A phenylalanine, set in a loop between a histidine and a proline, is the most distinctive residue of this site on hydroxymyristoyl-ACP dehydratase from the PVC group of bacteria. The binder is a nanobody, and each new design mutates the incumbent, the best design so far. Nothing here is measured in a lab: every structure and every verdict is a computed prediction.

Target sequence: MHIRTEIKQHMRSLDRAGGSPSADFVFPGAFTGFSGHFPGQPVLPGVCFIEAAVALLEAWHGREATVRQVSNAKFSRMVLPDQPVALRCVKFTNDDHGGRAAIVCEHDGAKAAEFVLDYDLVRDVKS

Starting nanobody: QVQLQESGGGLVQAGGSLRLSCAASGTVYELPGMGWYRQAPGKERELVAGITVDGTTNYADSVKSRFTISRDNAKNTVYLQMNSLKPEDTAVYYCAAADWFTAEISYWGQGTQVTVSS

Predicted starting complex, target first:
């Protein structure tokens, strides 16, 4: 199972009706992203915050996305197994080809990560 | 860019104590985890103690109750208080730190020798 597919299984409270993507995630201890944790303490890696944000954008658009660039990434708070993390797109521009999304990830009322994604939407190849 | 600098190693008699320090530089952010590994001649490097940014600790069974890890988050510095030292504690002790992106150990110190004489 690709990690983004696994991440989508843990997405909750997806808001597709609003103008800005948002969702919550809760990762169990068995989540593949915890396999590289610091000794004895599973911690959600920064790359998994980014993958969760792409999963959010894909779910919101209903289309696959490819990341062109990640910028302004800051990781400041651990997220452990079974702890909810909220992903909110706080600045969002997009069209039929892709977009730019500023993502804030919050845990326990405080920012855990933030970054900006520039992404392309994968064209539907069905003719 | 993160650099780890150990200090506090040396020669000590069995039953004695040492305090190791490791300062991290090259980052303005607290590291998610820091800790100590050791490697005796002819052996694999093994975990001694780890501590997360929120203060959760983990110890190897062989050092439990004798060693105490602590950290000063403001200084990005981790300490290892080693009491009741035994000759089998003789090793090079390495500071290690995880990065936020992978949550894996990405940074290592050059090591400090601890020698416990019988």
């Amino acid at each position: 199972m690709h990690i983004r597919t696994e991440i989508k299984q843990h997405m909750r409270s997806l808001d597709r009706a609003g103008g800005s993507p948002s969702a919550d995630f809760v990762f169990p201890g068995a989540f593949t992203g915890f396999s590289g944790h610091f000794p004895g303490q599973p911690v959600l890696p920064g790359v998994c915050f980014i993958e969760a944000a792409v999963a959010l954008l894909e779910a919101w658009h209903g289309r696959e996305a490819t990341v062109r660039q990640v910028s302004n990434a800051k990781f400041s708070r651990m997220v452990l197994p079974d702890q909810p993390v909220a992903l909110r797109c706080v600045k969002f521009t997009n069209d039929d080809h892709g977009g730019r999304a500023a993502i804030v990830c919050e845990h326990d009322g405080a920012k855990a990560a933030e970054f900006v994604l520039d992404y392309d939407l994968v064209r539907d190849v069905k003719s | 860019q993160v650099q780890l600098q150990e200090s506090g190693g040396g020669l000590v008699q069995a039953g004695g104590s040492l305090r190791l320090s490791c300062a991290a530089s090259g980052t303005v952010y607290e590291l998610p985890g820091m800790g100590w590994y050791r490697q005796a001649p002819g052996k694999e490097r093994e975990l001694v103690a780890g501590i997360t940014v929120d203060g959760t600790t983990n110890y190897a069974d062989s050092v439990k109750s004798r060693f105490t890890i602590s950290r000063d988050n403001a200084k990005n510095t981790v300490y290892l208080q080693m009491n009741s030292l035994k000759p089998e504690d003789t090793a090079v002790y390495y500071c290690a730190a995880a990065d936020w992106f992978t949550a894996e150990i990405s940074y290592w110190g050059q090591g400090t020798q601890v020698t416990v004489s019988s």

Residues are numbered sequentially along each chain, not by an antibody scheme.

Is A98R, in the binder's CDR3, expected to improve, impair or maintain binding?

Prediction: It likely impairs binding. A small methyl side chain becomes long and positively charged, but neither version of the nanobody can be placed on the target with confidence, so there are no reliable contacts to explain the decline. The starting design remains the incumbent.

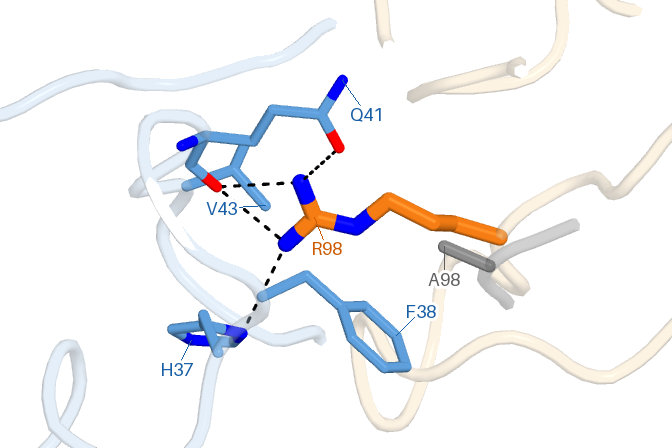
A98R near target H37, F38, Q41 and V43, with the old side chain gray, the new one orange and the target's residues blue. In every panel, a dashed line is a polar contact in that particular model; the text goes by what most predictions agree on, which may be fewer bonds.

Is the nanobody predicted to bind better with P32L, in CDR1?

Prediction: Yes, far better. The nanobody now takes up a defined position, with its L32 just grazing target F38, V43 and M78. Leucine suits these nonpolar neighbors, although such light contact hardly explains so large a gain. Removing proline's constraint on the backbone may also let the loop settle. P32L is carried forward.

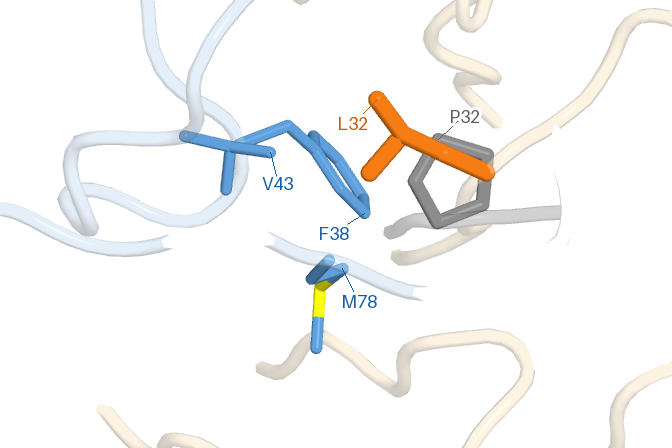
P32L beside target F38, V43 and M78.

Which should bind more tightly in the model, the incumbent or its CDR3 variant A103L?

Prediction: The incumbent, by a wide margin. The alanine rests against target V43 and P45. Leucine keeps both contacts and adds a main-chain hydrogen bond with target F38, while the neighboring binder residue E104 loses touch with target G36. The extra bulk may shift the loop, but the contacts do not clearly account for the size of the loss.

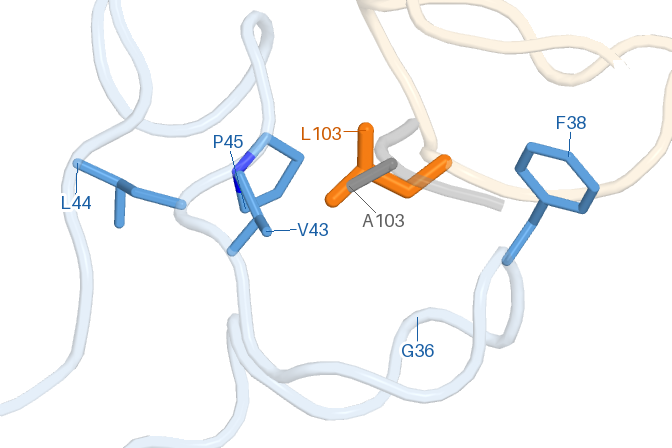
A103L with target G36, F38, V43, L44 and P45.

What is the likely effect on binding of D54V/W100F/F101V, spanning CDR2 and CDR3?

Prediction: Binding is greatly impaired. In the incumbent, D54 lies against target M78. Binder W100 covers the target stretch from F75 to M78 and hydrogen-bonds to the backbone of F75, while binder F101 leans on target V47. The main chain of these aromatic residues also hydrogen-bonds with that of target G46 and V47.

The variant has no dependable placement at all. Shrinking both aromatics may undermine this anchor, though the blame cannot be assigned to any single mutation. None is kept.

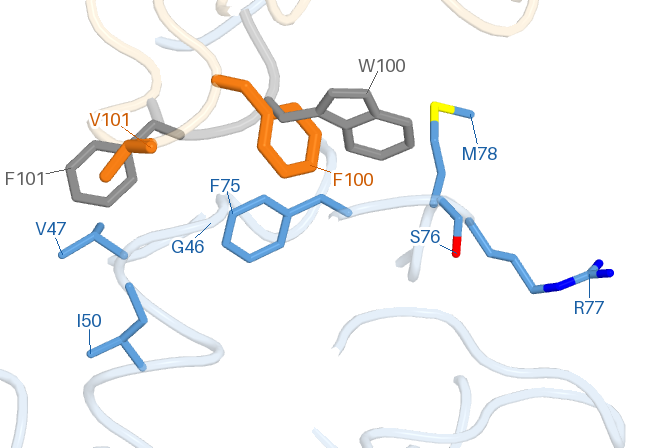
W100F and F101V with target G46, V47, I50 and F75 to M78.

Does the model favor the nanobody with A103N, in CDR3?

Prediction: No, it fares far worse. Asparagine keeps alanine's contact with target P45, trades packing against target V43 for a hydrogen bond to its backbone, and gains a main-chain bond with target H37. Elsewhere, binder T52 comes away from target M78, and binder E104 from target G36. In this setting, the new hydrogen bonds may not repay the lost packing. The incumbent stands.

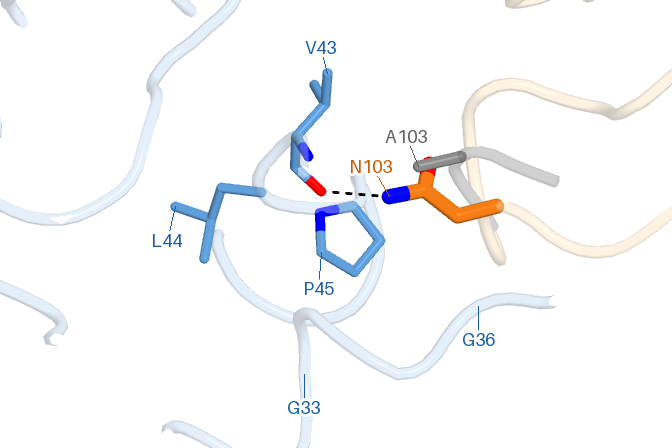
A103N with target G33, G36, V43, L44 and P45.

Between the incumbent and its CDR2 variant N58Y, which is expected to bind more tightly?

Prediction: Neither; they look equivalent. The asparagine hydrogen-bonds to the backbone of target P39, whereas tyrosine finds no lasting partner. That bond therefore seems to be worth little here, perhaps because water can replace it. N58Y is not adopted.

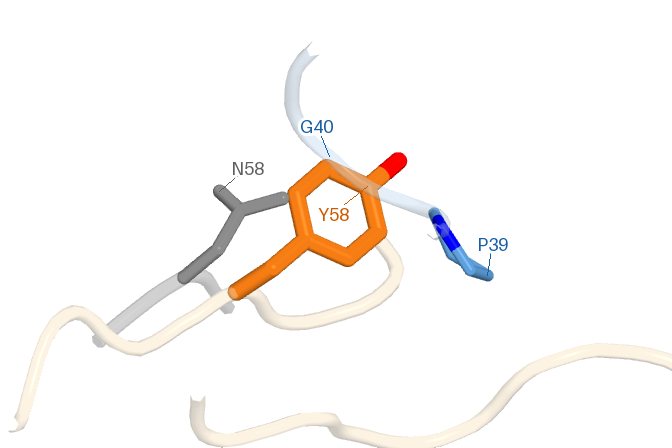
N58Y near target P39 and G40.

Is G50Y/T102I/A103L, in CDR2 and CDR3, predicted to strengthen, weaken or preserve binding?

Prediction: It likely weakens binding severely. In the incumbent, G50 brushes target F38 and P39, T102 brushes target P45, and A103 sits against target V43 and P45. With all three enlarged, the nanobody no longer docks convincingly. Crowding is plausible, but A103L is already costly alone, so the other mutations cannot be judged separately. The set is dropped.

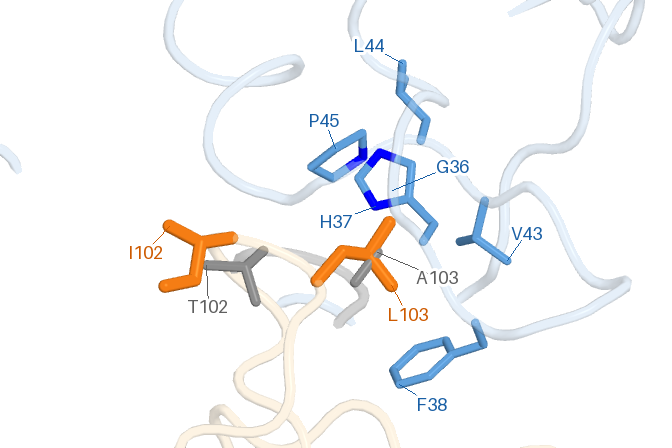
A103L and T102I with target G36 to F38 and V43 to P45.

Is predicted binding better with F101L, in CDR3?

Prediction: Yes, better. Leucine preserves the main-chain hydrogen bonds with target G46 and V47. Where phenylalanine packs against V47 alone, leucine also meets target G46 and F75. A smaller aliphatic side chain may fit more comfortably than a rigid ring between this helix and strand of the target. F101L joins P32L in the incumbent.

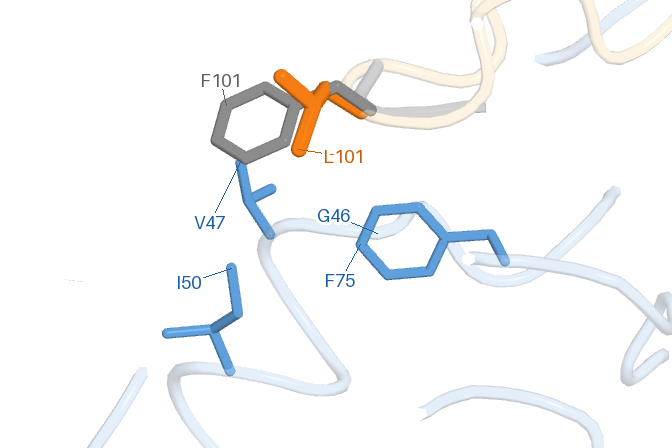
F101L with target G46, V47, I50 and F75.

Which has the tighter computed binding, the incumbent or the variant with T52F/N58F/A103N in CDR2 and CDR3?

Prediction: The variant. Binder T52 touches target F38 and M78, and phenylalanine extends that reach to P39, G40, Q41 and V43. Binder N58, which now lies against target G40, becomes a ring that also meets F38 and P39. Binder V53 gains contact with target M78. At binder position 103, asparagine retains the contact with target P45 and the main-chain bond that alanine now makes with target F38. It gives up packing on target V43 but bonds to the backbones of V43 and H37.

Broader aromatic cover of the target loop is a reasonable explanation, though the mutations are not separated. Since A103N does badly alone in an earlier design, it may either help in this company or merely be tolerated. All three are carried forward.

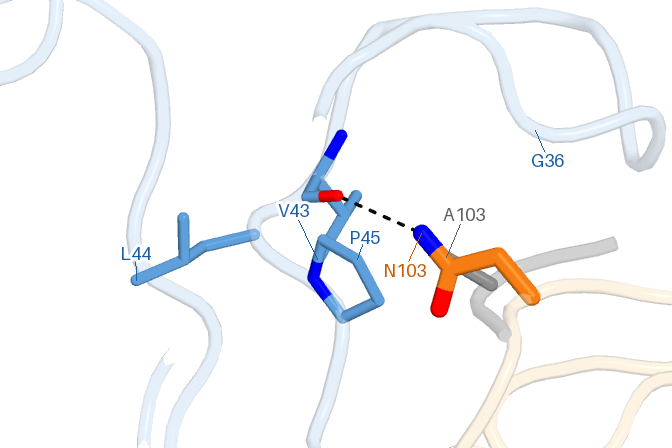
A103N with target G36, V43, L44 and P45.

Is binding likely to rise, fall or hold with L32A/T102S/N103L, in CDR1 and CDR3?

Prediction: It likely falls sharply. Alanine at binder position 32 loses leucine's hold on target V43 and M78. Leucine at 103 packs against target V43 and P45 and keeps the bond with F38, but forfeits those to H37 and V43. Serine at 102, like threonine, only skims target P45. Binder F52 also loses target G40 and Q41, and binder V53 loses target M78. Both packing and polar losses may contribute, and the incumbent stays.

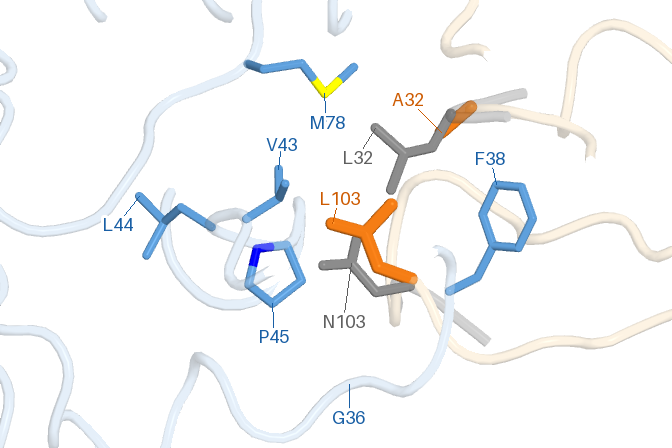
N103L and L32A with target G36, F38, V43 to P45 and M78.

Is the nanobody expected to bind better with L32P/F58N/N103A, which restores a starting residue in each CDR?

Prediction: No, far worse. Proline retains only a faint touch on target M78 where leucine packs against V43 and M78. Binder position 58 exchanges its packing on target F38, P39 and G40 for a hydrogen bond to the P39 backbone. Alanine at 103 rests on target V43 and P45 without asparagine's hydrogen bonds, and binder E104 shifts from target H37 to G36. The earlier gain from P32L makes proline a suspect, though not necessarily the only one. These reversions are discarded.

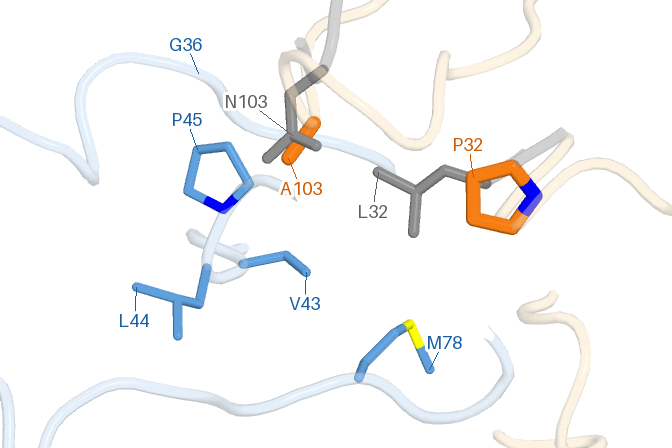
N103A and L32P with target G36, V43 to P45 and M78.

Should D54N/A98R/D99T, in CDR2 and CDR3, improve, impair or maintain modelled binding?

Prediction: It likely improves binding. Like alanine, arginine at binder position 98 touches target F38, but it also hydrogen-bonds to the backbones of target H37 and V43. Binder position 54 stays against target M78, and position 99 has no stable contact before or after. The binder's framework residue Y37 gains a hydrogen bond to target H37 and packs against H37 and F38. Meanwhile, binder L47, F52 and V53 lose target P39, G40 and M78, respectively.

Arginine's reach and hydrogen-bond donors suit backbone carbonyls, although removing two negative charges could matter too. A98R is unfavorable in the starting design, so its value probably depends on the surrounding residues positioning it. All three mutations enter the incumbent.

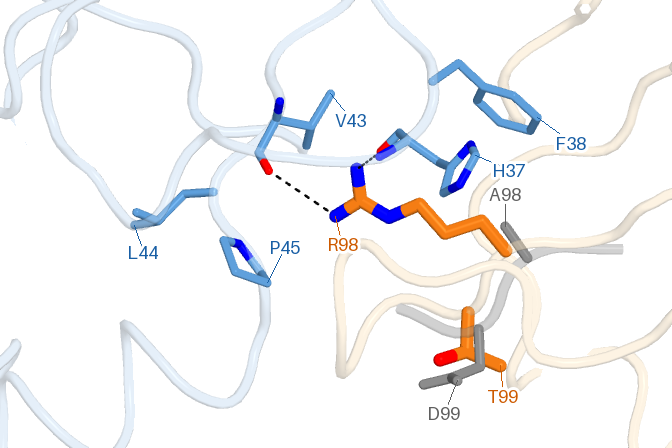
A98R and D99T with target H37, F38 and V43 to P45.

Comparing the CDR3 variant R98N with the incumbent, which is predicted to hold the target more tightly?

Prediction: The incumbent, by far. Asparagine still touches target F38, and binder L47 gains contact with that ring, but the hydrogen bonds to the backbones of target H37 and V43 disappear. Asparagine can donate such bonds, yet is probably too short to deliver them here. This single mutation shows that arginine matters in the current design, and R98 stays.

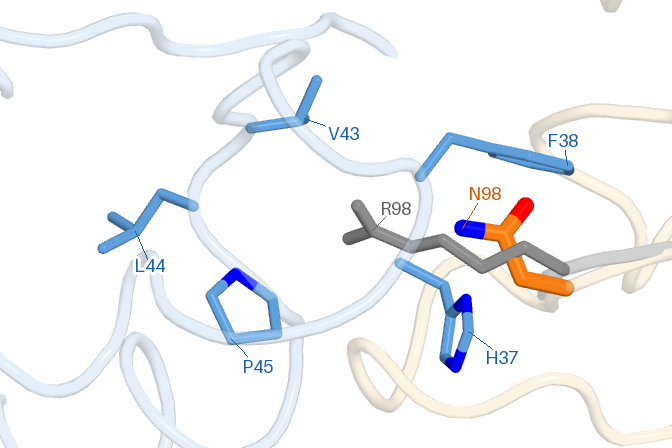
R98N with target H37, F38 and V43 to P45.

Does L101V, in CDR3, give better computed binding?

Prediction: No, about the same. Valine keeps the main-chain bonds with target G46 and V47 and the contact with F75, while losing leucine's packing on G46 and V47. That packing thus appears dispensable. Leucine's earlier advantage over phenylalanine may instead lie in smaller size or contact with target F75, both of which valine shares. The incumbent keeps L101.

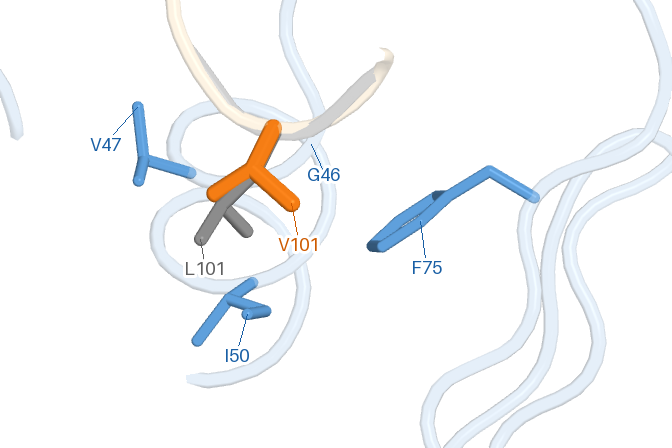
L101V with target G46, V47, I50 and F75.

Is F58N, in CDR2, expected to help binding, hurt it or leave it unchanged?

Prediction: It likely hurts. In this incumbent, the phenylalanine lies against target F38 and Q41. Asparagine keeps Q41 and bonds to the backbone of target P39, but loses F38. Binder R98 also loses its packing on that ring, although binder L47 picks up target F38 and P39. Packing around F38 seems more valuable than the P39 bond, which fits the neutral loss of that bond in N58Y. F58 is retained.

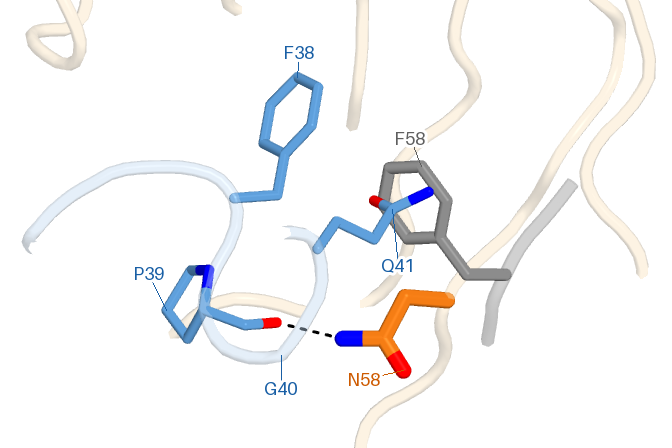
F58N with target F38, P39, G40 and Q41.

The best design overall carries P32L/T52F/D54N/N58F/A98R/D99T/F101L/A103N. It is predicted to bind far better than the starting nanobody, and its interface is modelled with confidence.

Final nanobody: QVQLQESGGGLVQAGGSLRLSCAASGTVYELLGMGWYRQAPGKERELVAGIFVNGTTFYADSVKSRFTISRDNAKNTVYLQMNSLKPEDTAVYYCAARTWLTNEISYWGQGTQVTVSS

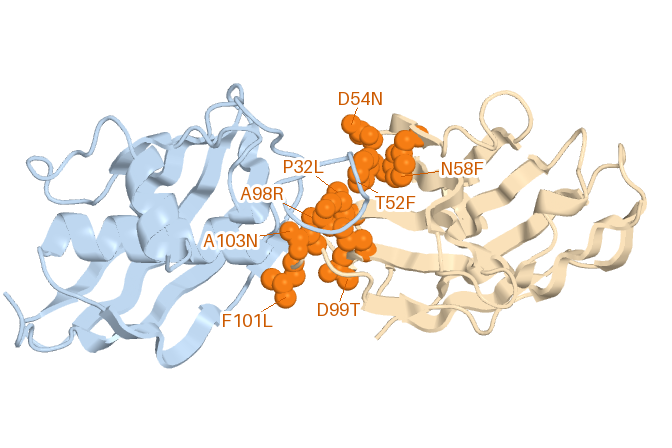
The final complex, with the target pale blue, the binder pale orange and side chains that differ from the start as orange spheres.

Against this target, the predictions favor a binder that covers the nonpolar side chains of F38, V43 and M78 while hydrogen-bonding to the nearby backbone. Leucine at binder position 32 and phenylalanines at 52 and 58 supply the cover, with single mutations supporting L32 and F58. Binder Y37 and I105 close around target H37 and F38, and binder N54 adjoins target M78.

In CDR3, they favor a long hydrogen-bond donor, arginine, at 98 once the rest of the interface is in place. Binder W100 spans target F75 to M78, though it is never tested alone, and position 101 suits a compact aliphatic residue, leucine or valine, whose main chain pairs with target G46 and V47. Binder N103 ends up bonded to the backbones of target G33, S35 and H37, but appears acceptable only in a suitable background.

The predictions argue against proline at binder position 32, asparagine at 58 or 98, and leucine at 103, and they suggest caution in shrinking 100 and 101 together. They also give no automatic reward for an added hydrogen bond, particularly when packing is lost in exchange.